# Side-chain substitutions in a minibinder against a Lidleunavirus tail protein

A leucine on a loop of the Lidleunavirus tail protein, with acidic residues close by, is the landmark of this site. A 92-residue helical minibinder began with its third and fourth helices against it. All structures and binding outcomes here were computed, and none was measured.

Target: MAVAEDIQQDIVAWILEHKSNPLFLNELDEEQVYSYGVPRNVNGNKLNKIIILIREIAIQPNLYGSNQAQEEVATAQVQFFYPNESDVSPLTDDDGSPVYYDYYRDIEKPILDYLHEKKGWSRTLGGGHDLAPDTEQIYSTYHIHTSINYL

Starting binder: GPSPAEREPAKPELFALLEELARKGENTTAAEMERIFEVYKTAMPSNAELQAFVNSLKASGKHSDEQISFLKRAIYVIAKNFMRWQKANGLQ

A model of the two together, with the target as the first chain:
Amino acid sequence: MAVAEDIQQDIVAWILEHKSNPLFLNELDEEQVYSYGVPRNVNGNKLNKIIILIREIAIQPNLYGSNQAQEEVATAQVQFFYPNESDVSPLTDDDGSPVYYDYYRDIEKPILDYLHEKKGWSRTLGGGHDLAPDTEQIYSTYHIHTSINYL
Amino acid sequence: GPSPAEREPAKPELFALLEELARKGENTTAAEMERIFEVYKTAMPSNAELQAFVNSLKASGKHSDEQISFLKRAIYVIAKNFMRWQKANGLQ
């Protein structure tokens, strides 16, 4: 199915377009955006790269009182995996805490907003960051959906 | 790596570019970001030098809190990109 691949290509396009932005982080790499699965030999911690993984969850008919769907609702999962290496921030804020980039503000939200505003994907679930016990990567998971018109 | 004779003149240039980055924020161009990164690679500022610069800029009162916040995040990103560049080129 092309849904996950379409989202992959859209995210790759976003990354390529934004490489010139002042807050662009080189860990974000268009070559590390995957559909359906990450190859077993790919490790974001070893590469020092953010891994983005897209999976199709469901395609469901959307019936409007007729006996045949005129559109389908596609739901996909987008996951962000971050390298777990220790970083030393060069700067502190006024309260003495280190200044870091914000995974949601700087990476996830811009990409999800792009998918929403330019490609019609709406967020239904997501956010929060947790630790993957197998890889020790911090990750987040989002579910997004859109209508697919057959006409 | 850059010699002290190369590094020291690059530092005032870097800090001037970083002040302009704070003023322009998101309007900073790709060419300006490339220049900042090239000068950063030569200047190799210490964390203490970066902190002192940001503190002096804040103390000047010439920049909004939003501009200073943007600059801090941009410096973090630039420094992190430099560290990744060093790893990719076998320089650490």

The leucine is target L91. The binder also met a second hydrophobic patch, formed by target P22, L23 and L25. Each trial made two substitutions in the best design so far and was compared with it.

## Trial 1: Q51L + I75P

Q51L + I75P was predicted to impair binding severely. Binder Q51 and I75 had both packed against target L91, and Q51 also hydrogen-bonded to the target's T92 backbone. Leucine cannot make that bond, and proline probably disturbed helix 4. The variant had no reliable pose, so these explanations are inferences.

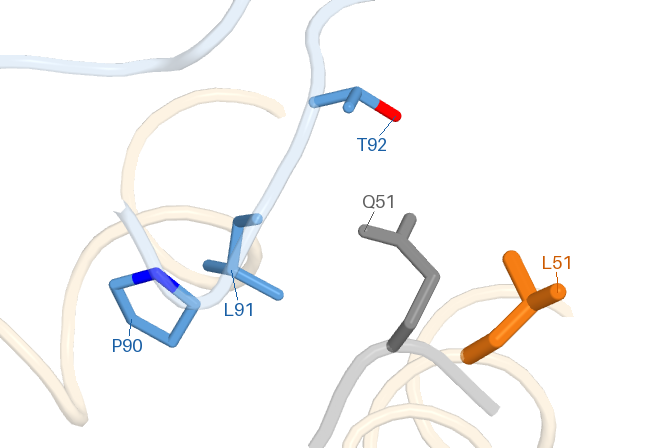
Q51L near target P90, L91 and T92, with the variant overlaid on the earlier pose (old side chain gray, new orange, target residues blue). The close-ups each come from a single predicted structure, whose polar contacts are dashed; only those that persist from model to model count as bonds in the text.

## Trial 2: Y76E + K87F

With Y76E + K87F, the modelled interaction became much weaker. Binder Y76 had rested on target S89, Y100 and Y101, while K87 formed a salt bridge with target E85. No dependable pose emerged, but trading an aromatic ring for a charge plausibly spoiled the packing.

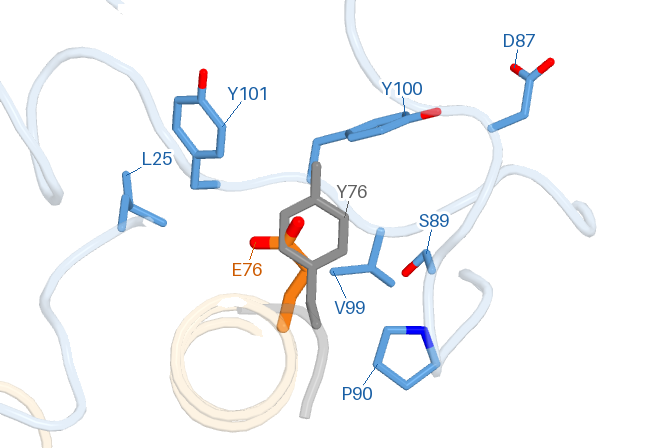
Y76E with target D87, S89, Y100 and Y101.

## Trial 3: Q51Y + N81L

Q51Y + N81L also caused a large drop in predicted binding. Binder Q51 and N81 had hydrogen-bonded to the target backbone at T92 and N26, respectively. Tyrosine may have been too bulky, and leucine has no polar group, though the placement was too uncertain to check either idea.

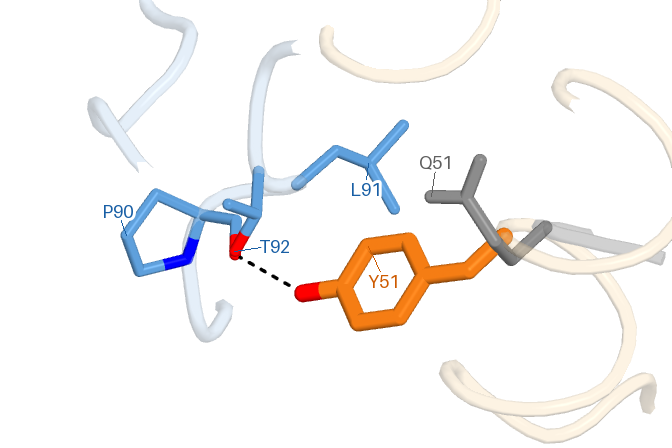
Q51Y beside target P90, L91 and T92.

## Trial 4: A79P + K80R

The modelled interaction weakened sharply with A79P + K80R. Binder A79 had grazed target P90, and K80 paired with target E27 and D87. Arginine keeps the charge, whereas proline breaks helical hydrogen bonding, making it the likelier cause. No trustworthy pose was available to test this.

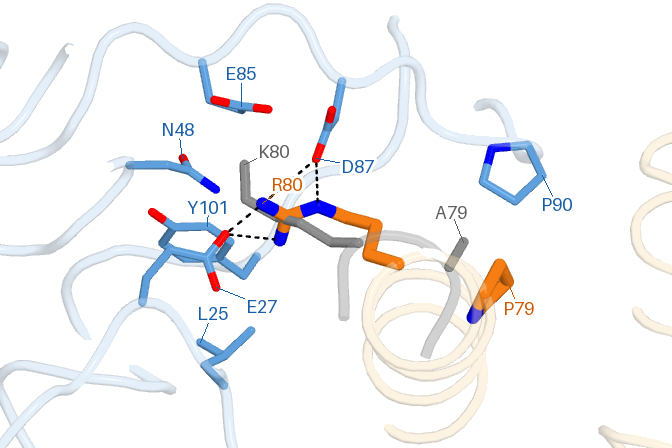
A79P and K80R near target E27, D87, P90 and Y101.

## Trial 5: K58H + K72N

Predicted binding suffered heavily under K58H + K72N, and the pose was unresolved. Both binder lysines had formed salt bridges with target D94, and K72 also reached target D93 and lay against L91 and V99. Shorter, largely uncharged side chains presumably served this acidic loop poorly.

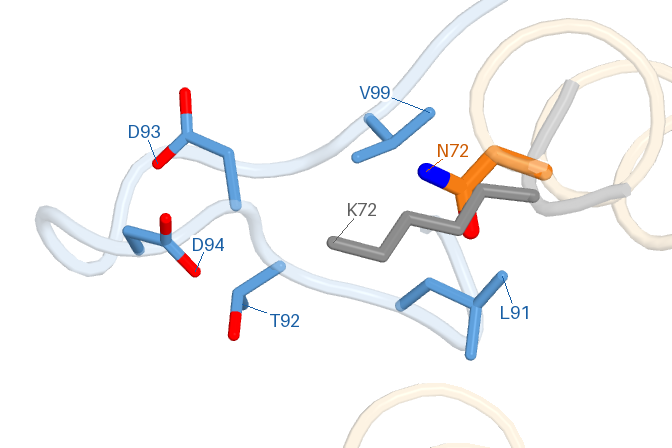
K72N facing target L91, D93, D94 and V99.

## Trial 6: F70E + M83Y

F70E + M83Y weakened the modelled interaction. Binder F70 had covered target P22 and L23, while M83 only brushed target D87. A carboxylate beside the hydrophobic patch is a plausible cause, although the variant could not be placed reliably.

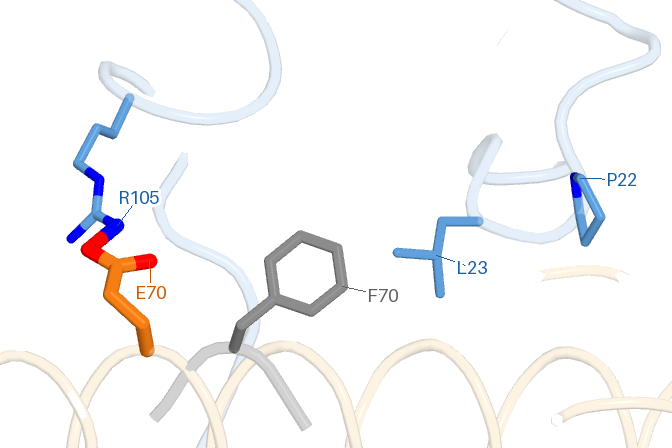
F70E near target P22, L23 and R105.

## Trial 7: V77D + R84N

V77D + R84N was predicted to impair binding. Binder V77 had sat against target L23 and L25, and R84 formed salt bridges with target E27 and E85. The new pose was uncertain, but burying aspartate between leucines would probably be costly.

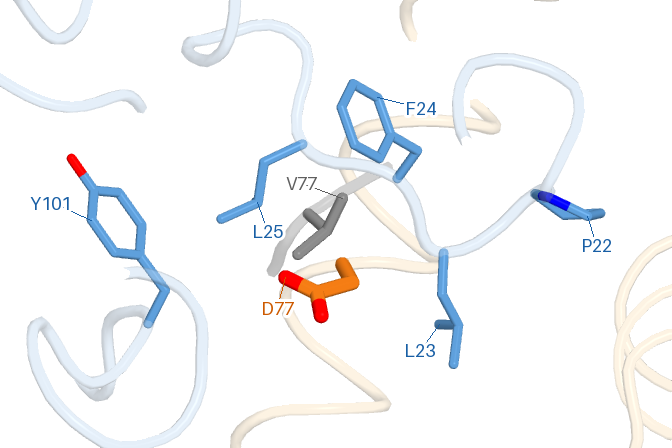
V77D among target L23, L25 and Y101.

## Trial 8: H63Y + M83K

H63Y + M83K left predicted binding about the same. Binder position 63, in a loop, made no lasting target contact with either side chain. Position 83 lost only a marginal touch on target D87, so little seems to have been at stake.

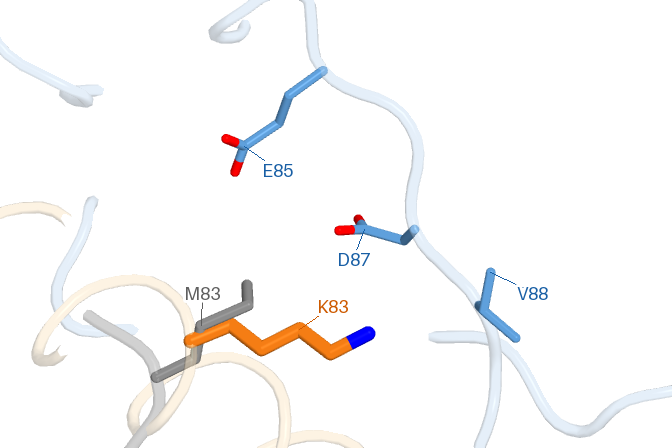
M83K near target E85, D87 and V88.

## Trial 9: L50M + K87N

The modelled interaction hardly changed with L50M + K87N. Binder M50 packed on target L91, which the leucine had only skimmed, while positions 87 and 84 both lost their salt bridges to target E85. Either these effects cancelled or neither mattered much.

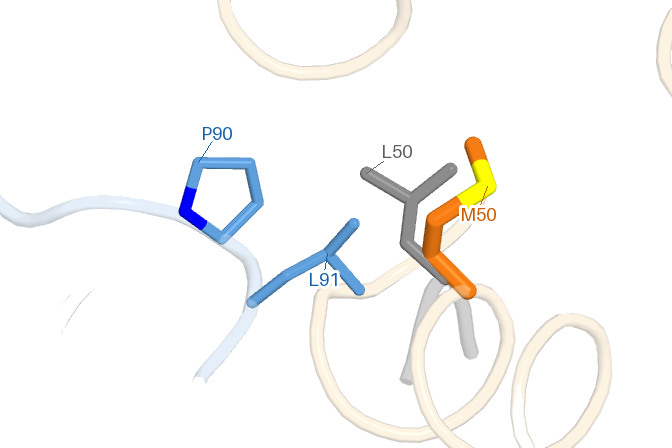
L50M beside target P90 and L91.

## Trial 10: L50G + K72E

L50G + K72E made the modelled interaction far weaker, leaving no credible pose. Binder K72 had paired with target D93 and D94, which would be expected to repel glutamate. Glycine may also have loosened helix 3. The starting design remained the best so far.

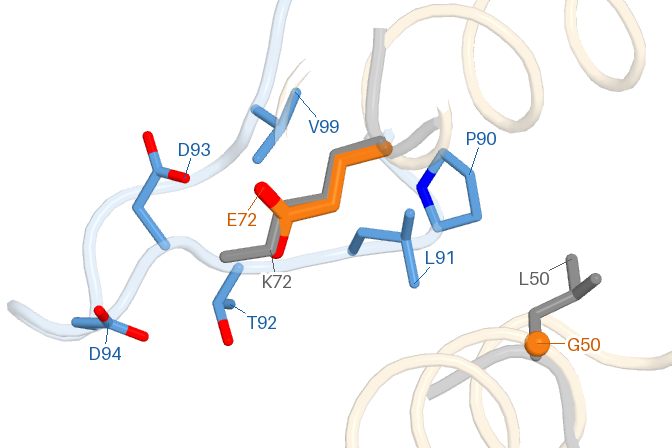
L50G and K72E near target L91, D93 and D94, with the variant overlaid on the earlier pose.

## Trial 11: E26P + T42Q

E26P + T42Q was predicted to improve binding, and both were carried forward. Neither binder position had made steady target contact, and afterwards only P26 grazed target N21.

Elsewhere, binder T28 met target P22, R73 shifted from target L23 to Y101, and N81 moved its backbone hydrogen bond from target N26 to L25. Binder K72 lost its bridge to target D94. Proline may have stiffened its loop, but the contacts do not clearly explain the gain.

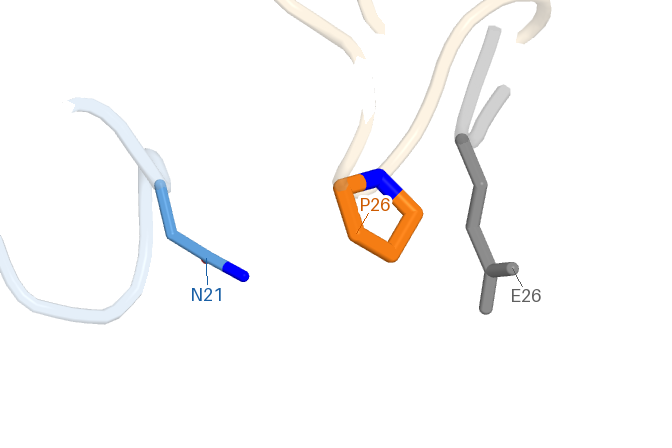
E26P near target N21.

## Trial 12: P26H + S69D

P26H + S69D made no appreciable difference to predicted binding and was not kept. Binder H26 lightly touched target N21 and L23, and D69 turned a faint contact with target R105 into a salt bridge. Packing shifted elsewhere, including the loss of binder T28 from target P22, which may have offset the new charge pair.

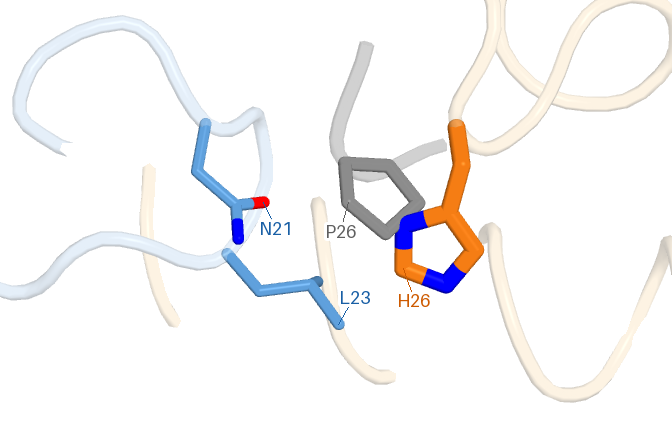
P26H near target N21 and L23.

## Trial 13: V77I + R84Y

The modelled interaction grew stronger with V77I + R84Y, which became the best design so far. Binder I77 kept valine's contacts with target L23 and L25 but lost Y101. Binder Y84 lay against target N26, giving up arginine's contact with target N48 and salt bridge to E27.

Binder E34 and F37 replaced L21, T28 and F70 against target P22, and binder M33 met target L23. This repacking may explain the gain, though neither substitution can be credited alone.

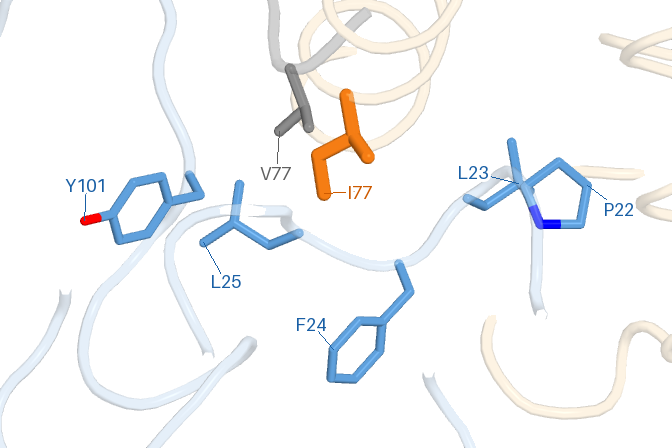
V77I among target P22, L23, L25 and Y101.

## Trial 14: F37R + L50M

F37R + L50M greatly impaired predicted binding. Binder F37 had packed on target P22, but arginine found no steady partner, and neighbouring M33 and E34 lost contacts with the same patch. Binder M50 again reached target L91. Since L50M was tolerated in trial 9, F37R is the likelier cause.

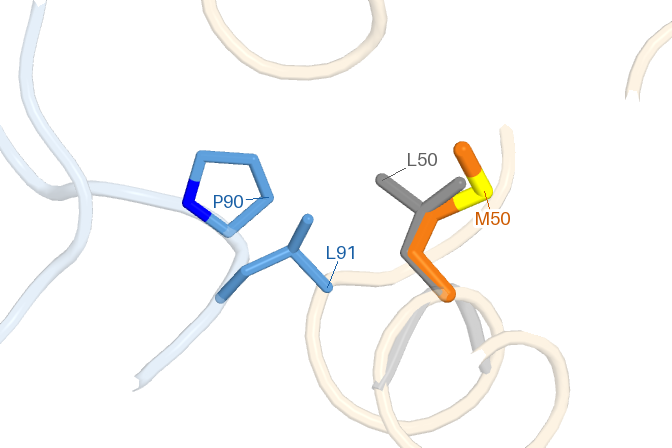
L50M beside target P90 and L91, with the old binder overlaid on the new pose.

## Trial 15: I77T + M83I

Predicted binding held roughly level with I77T + M83I, which was not retained. Binder T77 still packed on target L23 and L25, suggesting that a neutral, branched side chain suffices there. Position 83 lost its slight contact with target D87, and binder E34 left target P22.

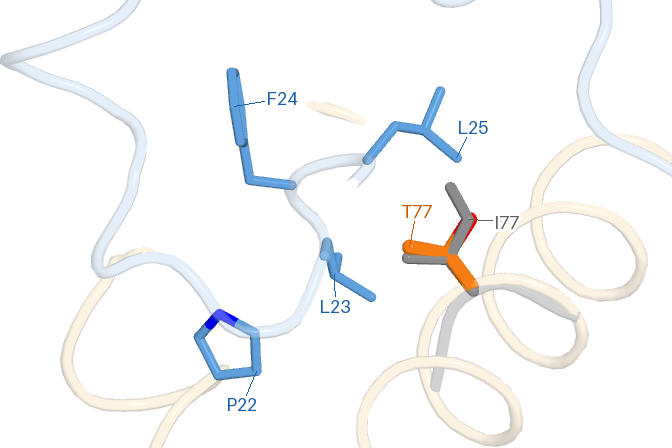
I77T beside target P22, L23, F24 and L25.

## Trial 16: K80N + Y84R

K80N + Y84R strengthened the modelled interaction, and both were kept. Binder K80 had formed salt bridges with target E27 and D87; N80 instead packed on D87 and hydrogen-bonded to the target's V88 backbone. The restored R84 kept tyrosine's contact with target N26 and took over the bridge to D87.

Binder Y76 also gained a hydrogen bond to target E27 and packing on D87. The two substitutions may therefore have worked together, reorganizing the polar contacts.

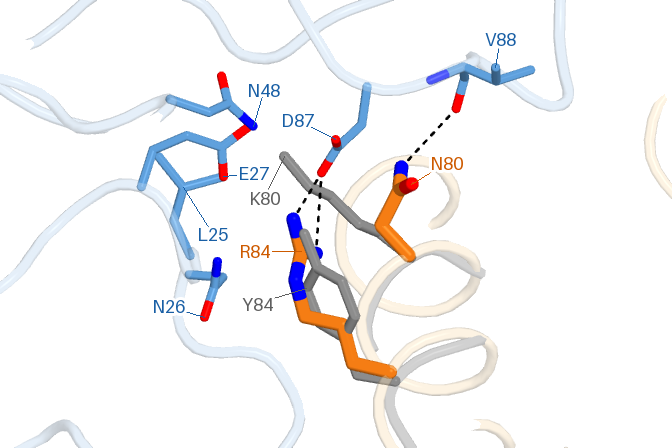
K80N and Y84R with target N26, E27, D87 and V88.

## The resulting design

The best design overall came from trial 16 and differed from the start by E26P + T42Q + V77I + K80N. Its predicted binding was far stronger, and its interface was modelled with confidence.

Final binder: GPSPAEREPAKPELFALLEELARKGPNTTAAEMERIFEVYKQAMPSNAELQAFVNSLKASGKHSDEQISFLKRAIYIIANNFMRWQKANGLQ

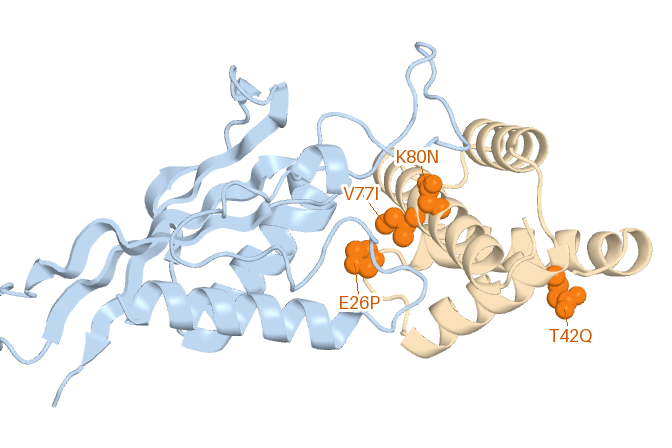
The final complex, with the target pale blue, the binder pale orange and side chains that differ from the start as orange spheres.

## What this target wants from a binder

The predictions favor hydrophobic cover on both patches: binder V54 and I75 on target L91, and binder M33, F37, I77 and I78 on target P22, L23 and L25. Position 77 accepted valine, isoleucine or threonine. Binder Y76 supplied an aromatic ring against target Y100 and Y101.

Around this packing, they favor positive side chains, with binder K58, K72, R73 and R84 facing target D94, D93, D106 and D87, respectively. Amides at binder positions 51, 80 and 81 suited the target's exposed loop backbone. Added salt bridges did not reliably improve predicted binding.

The models argue against prolines within helix 4, charges at binder positions 37, 70, 76 and 77, and loss of the lysine at 72. Because every substitution was tested in a pair, these single-position preferences remain inferences.